Q: What is the target, and where does the binder sit?

A: It is ribosomal protein bL17 from Thermotoga maritima. An antibody Fv is modelled against its beta strands and neighbouring loops. All structures and binding changes here are computed, not measured.

Q: Here is the target: MRHRVKRHKLGRYGSHRKSLLRNLSREIVEHGSIVTTTAKAKALKTFMDKLVSKAIEAATTDDRARSVHLRRQINAVLGDRRLTNKLVDEIAKNYVGRRGGYVRVLRIGFRRGDAAEMSLVQLVEASSQEG

And the starting Fv: VH: QVQLQESGAGLVKPSETLSLTCGVAGGSISFNPWSWIRQPPGKGLEWIGEILSGGITDYNPSLKSRVTISVDTSKSQFSLKLSSVTAADTAVYYCARLYEKEDRAAGFAYWGQGTLVTVSS VL: DIQMTQSPSILSASVGDRVTITCRASQSLRDWFAWYQQKPGKAPTLVIYDASNLYSGVPSRFSGTESGTEFTLTISSLQPDDFATYYCQQYFDSPWTFGQGTKLEIK

Predicted structure:
């Protein structure tokens, strides 16, 4: 059977995809960037933009119960309290006031000995350069 | 407005390590892949390698065993070390930055002025 | 490694001439390809990226085309500033490789 979009959302593909995205997300939170296939990078960008948006709300809301709830949701994704706290308490603050586009994908050519296109995925620089 | 400037010793003895630094101004060194490219006198260009954001590197296989590229974000610099040099490593060395068109890398638009390194006894 | 072969090695031409430089890749590059101009004692400068796109500030007399694995740089009416060495480059697969160069000389 040919690979179809539906197959990637079902069964073991869905399960492997979530585990992969968790691992890649941890790398982004820890180091700010990762290189992966363009297909994984696009999925990761969508996933991370939502995660960062959640972290921004957790960091900025006046509702303490809401903030705790969001932080728990982020921790469920990352599976690491230190990285969860880094995302909410350090990284997210750089993006307050920004409406999306927290993570960028840069296509950088093809993997040597493998025809898969590769991309750099990284957290964007949140502010303009001072003059 | 990104500006690149190579610096380092212009003369290196055979078997020693060539060491160069590229200072980066007018942009964040934390983003964009950074590259080294060399050109022996009167000859063509050879890509040495690059350092991608986050410390990820990709080296030309012909040089890989001898090359180290690293970044010092606190000094806004990235560096090249090439070990066990011979006369064949005599060249003008350029640091360079990729052009980015939307979501795609597209050649090298930003280059330093180049620095000649001569390997001689 | 992807081999990039330029022709001719040397091209003599006069101001006002239409000139064409070619570069052949050892495989398909899917337009991951650039042209550079280099003057003596200077770093290369980007002329064309993605096979056919003019880099910012480059005069419109420069153009690039792709047919299969063959890439062509054309200068429609040669100006004195255009006498230089031209290099092609692929950025499809690492290591990034350059052609050996074409020296464009005044006739």
């Amino acid at each position: 059977m040919r690979h179809r979009v539906k197959r990637h959302k079902l069964g073991r593909y869905g399960s492997h995809r979530k585990s992969l995205l968790r691992n890649l997300s941890r790398e982004i939170v820890e180091h700010g960037s990762i290189v992966t296939t363009t297909a994984k990078a696009k999925a990761l960008k969508t996933f991370m933009d939502k995660l960062v948006s959640k972290a921004i709300e957790a960091a900025t809301t006046d509702d303490r119960a809401r903030s705790v709830h969001l932080r728990r949701q982020i921790n469920a994704v990352l599976g690491d309290r230190r990285l969860t706290n880094k995302l909410v308490d350090e990284i997210a603050k750089n993006y307050v006031g920004r409406r999306g586009g927290y993570v960028r994908v840069l296509r950088i050519g093809f993997r040597r000995g493998d025809a898969a296109e590769m991309s750099l995925v990284q957290l964007v620089e949140a502010s303009s350069q001072e003059g | 407005q990104v500006q690149l400037q190579e610096s380092g010793a212009g003369l290196v003895k055979p078997s020693e390590t060539l060491s160069l630094t590229c200072g980066v101004a007018g942009g964040s060194i934390s983003f964009n892949p950074w590259s080294w490219i060399r050109q022996p006198p009167g000859k063509g260009l050879e890509w040495i390698g690059e350092i991608l954001s986050g410390g990820i590197t990709d080296y030309n296989p012909s040089l890989k065993s001898r090359v180290t590229i690293s970044v010092d974000t606190s000094k806004s610099q990235f560096s090249l070390k090439l070990s066990s040099v011979t006369a064949a490593d005599t060249a003008v060395y350029y640091c360079a930055r990729l052009y980015e068109k939307e979501d795609r890398a597209a050649g090298f638009a930003y280059w330093g002025q180049g620095t000649l390194v001569t390997v001689s006894s | 490694d992807i081999q990039m072969t330029q022709s001719p090695s040397i091209l003599s031409a006069s101001v006002g001439d239409r000139v064409t430089i070619t570069c052949r890749a050892s495989q398909s590059l899917r337009d991951w390809f650039a042209w550079y101009q280099q003057k003596p004692g200077k770093a290369p400068t980007l002329v064309i990226y993605d096979a056919s796109n003019l880099y910012s500030g480059v005069p419109s007399r420069f153009s690039g085309t792709e047919s299969g694995t063959e890439f062509t740089l054309t200068i429609s009416s040669l100006q004195p500033d255009d006498f230089a060495t031209y290099y092609c480059q692929q950025y499809f697969d690492s290591p990034w490789t350059f052609g050996q160069g074409t020296k464009l000389e005044i006739k």

How are residues named?

A: Numbering is sequential along each chain, not by an antibody scheme. Binder residues are marked heavy or light, and the rest are the target's. Each round mutates the parent, the best design so far.

Q: Heavy F31 rests on Q122, V124 and E125, while heavy A105 touches I108 and pairs backbones with R107. Should we expect heavy F31R/A105Y to improve the binder?

A: No, expect no meaningful change, so the parent stays. Heavy R31 forms a salt bridge with E125 but nears the positive R104, effects that may cancel. Heavy Y105 keeps the old contacts, reaches L106 and hydrogen-bonds to R104.

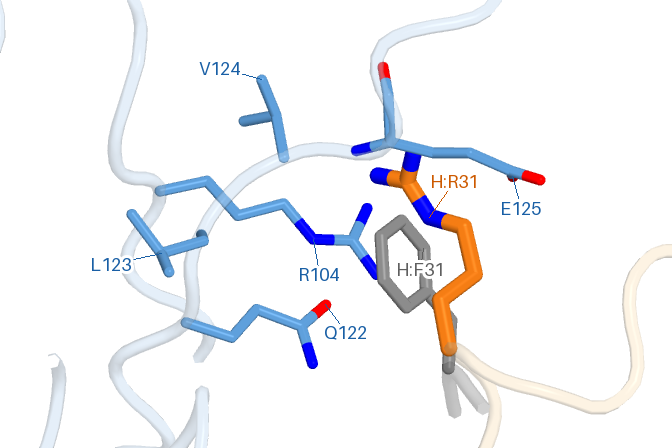
Heavy F31R beside R104 and Q122 to E125, with the old side chain gray, the new orange and target residues blue. These views use one predicted model apiece and draw its polar contacts as dashes; the text counts only contacts that most of the models share.

Q: Heavy E100 salt-bridges R104 and touches L106. Heavy G54 grazes H31 and S33, and light D93 grazes F110 to G113. Does heavy G54N/E100W with light D93L weaken or strengthen the grip?

A: Neither, the predicted grip is essentially unchanged, and the parent stands. Heavy W100 lies on L106 and I108, heavy N54 bonds to the S33 backbone, and light L93 contacts F110 to R112. These gains may offset the lost salt bridge.

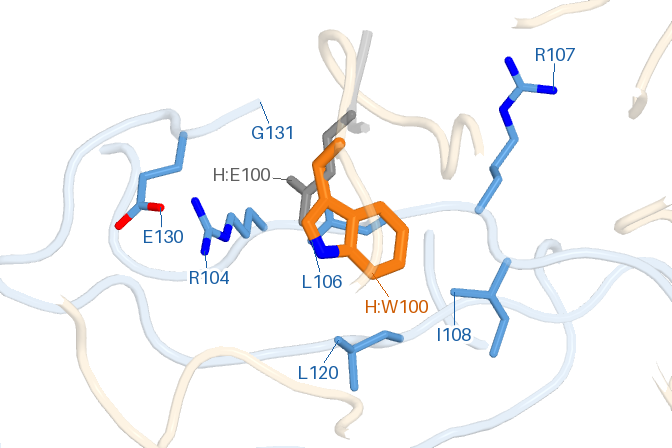
Heavy E100W with R104, L106 and I108.

Q: Light S94 has a backbone hydrogen bond with R112. What would you expect from light S94Y?

A: Expect roughly unchanged binding, so it is not kept. The tyrosine makes the same bond, which probably depends little on the side chain.

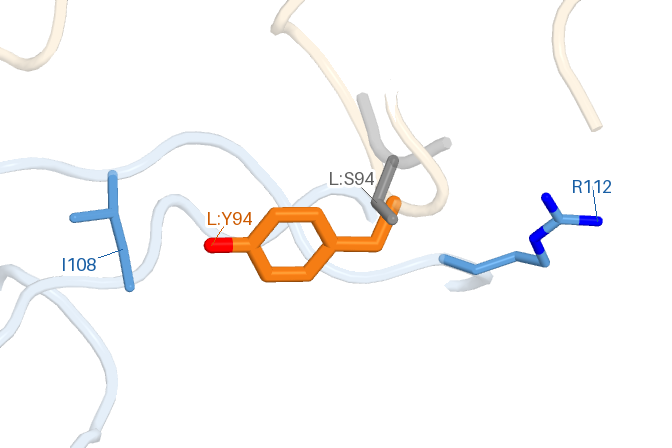
Light S94Y near I108 and R112.

Q: Light N53 has no lasting contact with the target. Is light N53T an improvement?

A: No, predicted binding is neither better nor worse, and the parent remains. Threonine also finds no stable partner, probably being too far away.

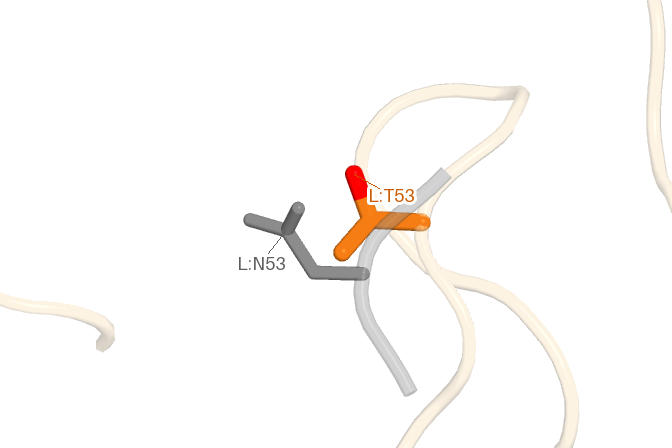
Light N53T, with no target residue near enough to draw.

Q: Heavy F31 lies against Q122, V124 and E125, and heavy L52 only brushes V35 and I108. What would heavy F31T/L52Y do to binding?

A: Probably nothing, by the prediction, so both are dropped. Heavy Y52 settles on V35, I108 and L120. Heavy T31 keeps E125 and adds a backbone bond to R104, but leaves Q122 and V124, perhaps an even trade overall.

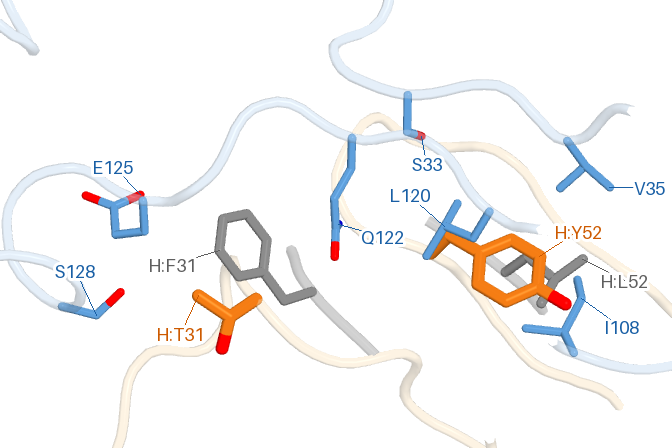
Heavy F31T/L52Y with V35, I108, L120, Q122 and E125.

Q: Light W32 spans R107, I108, G109 and F110, and heavy E100 pairs with R104. Is binding lost with heavy E100A and light W32Y?

A: Yes, predicted binding declines sharply, and the pair is discarded. The pose shifts, heavy A100 retains only L106, and light Y32 touches G109 and bonds to E117. Losing the salt bridge, the broad indole surface or both may be responsible.

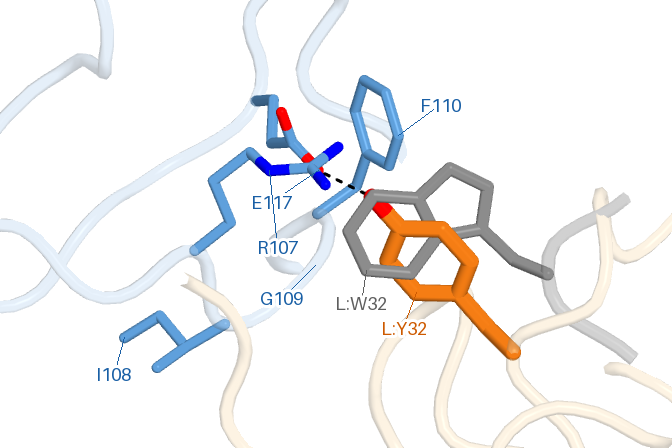
Light W32Y with R107 to F110 and E117.

Q: Heavy R104 sits near the like-charged R107. If we introduce heavy R104W with light W32H, again replacing the ring across R107 to F110, should the binder improve?

A: No, expect a steep decline, so the parent stays. The Fv cannot be placed reliably, leaving no contacts to interpret. Both large drops involve light W32, which suggests it matters, although neither isolates it.

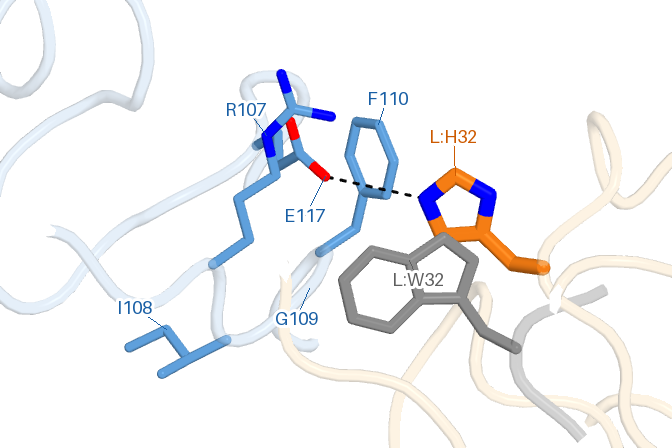
Light W32H with R107 to F110 and E117.

Q: Does heavy F31N alone, removing the ring from Q122, V124 and E125, weaken or strengthen the grip?

A: Neither, the modelled grip is about the same, and the mutation is set aside. Heavy N31 touches E125 and makes a backbone bond to R104. An aromatic ring seems dispensable here.

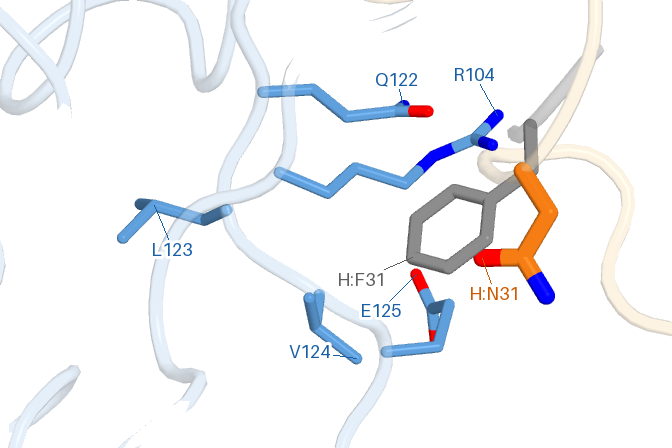
Heavy F31N with R104 and Q122 to E125.

Q: Heavy A105 meets R107 and I108, light F92 holds F110 by packing and backbone pairing, and light S94 bonds to R112. What would you expect from heavy A105I with light F92Y/S94L?

A: Expect stronger binding, and this becomes the parent. Those contacts persist, heavy I105 also reaches L106, and light D93 gains a salt bridge with R112. Isoleucine plausibly fills the hydrophobic patch better than alanine, but no single mutation can take the credit. Tyrosine also reaches L106 from there, in a variant with no net gain.

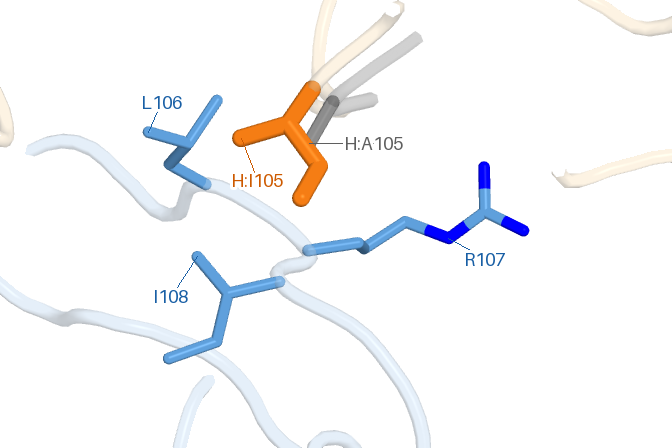
Heavy A105I with L106, R107 and I108.

Q: In this parent, heavy N32 only skims R104. Does heavy N32H represent an improvement?

A: Yes, a predicted improvement, and it is carried forward. Histidine makes equally faint contact with R104, so the contacts do not explain the gain.

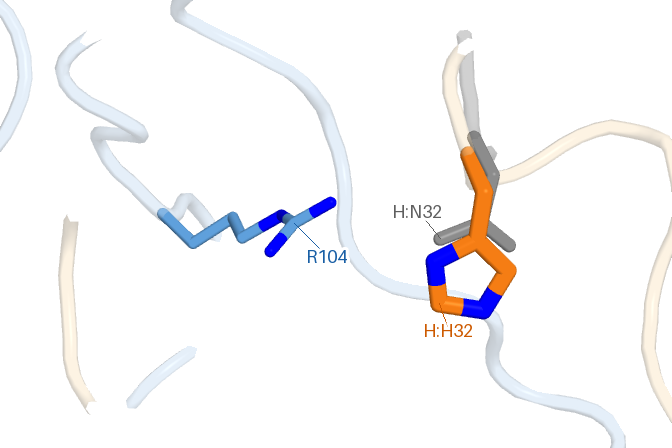
Heavy N32H beside target R104.

Q: Heavy P33 touches L106, and light D93 now salt-bridges R112. What would heavy P33F with light D93S do to binding?

A: Probably strengthen it slightly, the prediction says, and both join the parent. Heavy F33 lies against I108 and L120, while light S93 gives up the salt bridge. Burying the ring on hydrophobic side chains may just outweigh that loss.

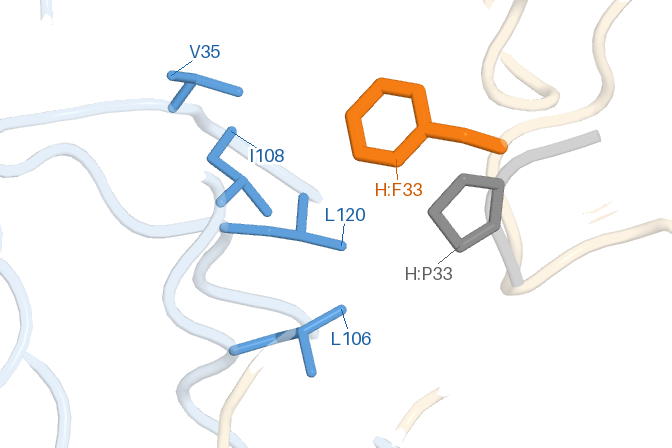
Heavy P33F among V35, L106, I108 and L120.

Q: Heavy D103 holds R107 by backbone pairing and a salt bridge, while light L94 now just grazes F110 and R112. Is binding lost with heavy D103Y and light L94V?

A: No, it is predicted to be preserved, and the parent is unchanged. Heavy Y103 loses the salt bridge but keeps the backbone bond, perhaps the more important link. Light V94 hardly meets R112.

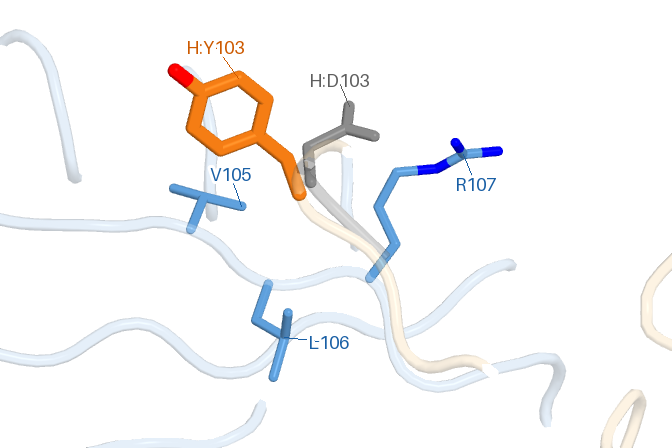
Heavy D103Y with V105, L106 and R107.

Q: Should we expect improvement from heavy D103Q alone, which removes the charge facing R107?

A: No, expect no meaningful change, so aspartate stays. Glutamine also pairs backbones with R107, suggesting that the salt bridge adds little.

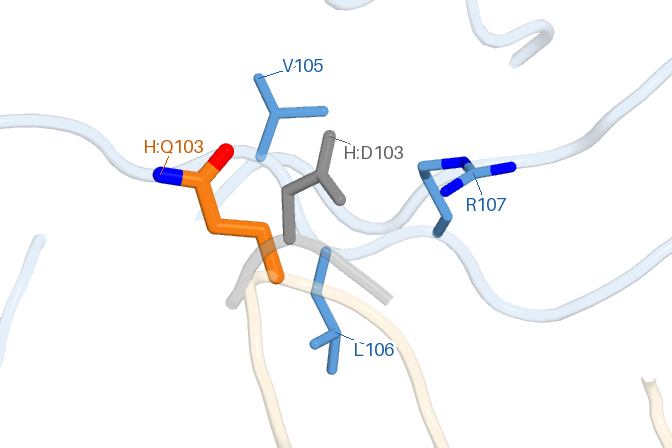
Heavy D103Q with V105, L106 and R107.

Q: Heavy F33 covers I108 and L120, heavy L52 touches L120, and heavy D103 holds R107. Is heavy F33V/L52H/D103T an improvement?

A: No, a predicted regression, so it is rejected. Heavy V33 scarcely reaches L120, heavy H52 still touches it, and heavy T103 keeps only the backbone bond. Since other neutral residues are tolerated at heavy 103, the likelier causes are the lost ring or a polar histidine against leucine.

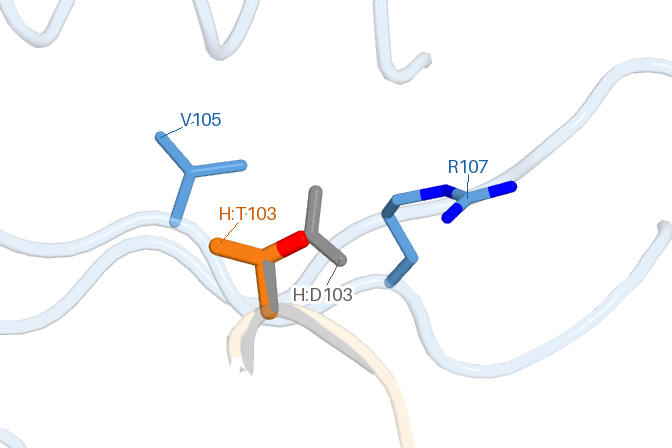
Heavy D103T with V105 and R107.

Q: Which design is best overall?

A: The one carrying heavy N32H/P33F/A105I and light F92Y/D93S/S94L. It is predicted to bind far better than the start, with a confidently modelled interface.

Its sequence is: VH: QVQLQESGAGLVKPSETLSLTCGVAGGSISFHFWSWIRQPPGKGLEWIGEILSGGITDYNPSLKSRVTISVDTSKSQFSLKLSSVTAADTAVYYCARLYEKEDRIAGFAYWGQGTLVTVSS VL: DIQMTQSPSILSASVGDRVTITCRASQSLRDWFAWYQQKPGKAPTLVIYDASNLYSGVPSRFSGTESGTEFTLTISSLQPDDFATYYCQQYYSLPWTFGQGTKLEIK

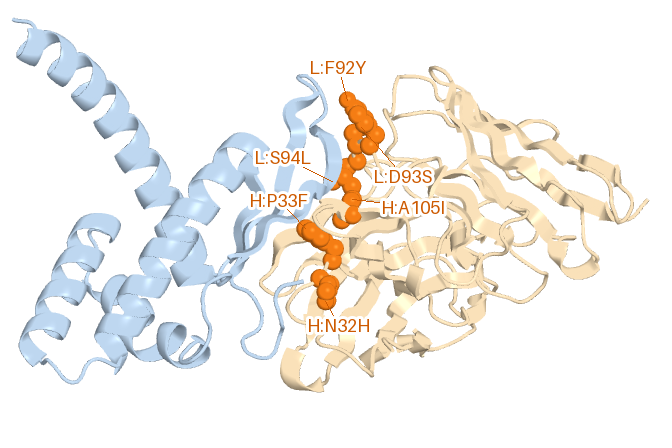
The final complex, with the target pale blue, the binder pale orange and the mutated side chains as orange spheres.

Q: What does this target want from a binder?

A: The predictions favor backbone pairing with R107, through heavy 103 and 105, and with F110, through an aromatic residue at light 92. Around those bonds they favor hydrophobic cover for L106, I108 and L120, from phenylalanine at heavy 33, leucine at heavy 52 and isoleucine at heavy 105. They also favor tryptophan at light 32, spanning R107 to F110, and histidine at heavy 32 for reasons that remain unclear.

Heavy 31, heavy 103 and light 94 appear tolerant of varied side chains. Avoid shrinking light W32 or heavy F33, or removing heavy E100's salt bridge without adding contacts, though these cautions all come from combined mutations.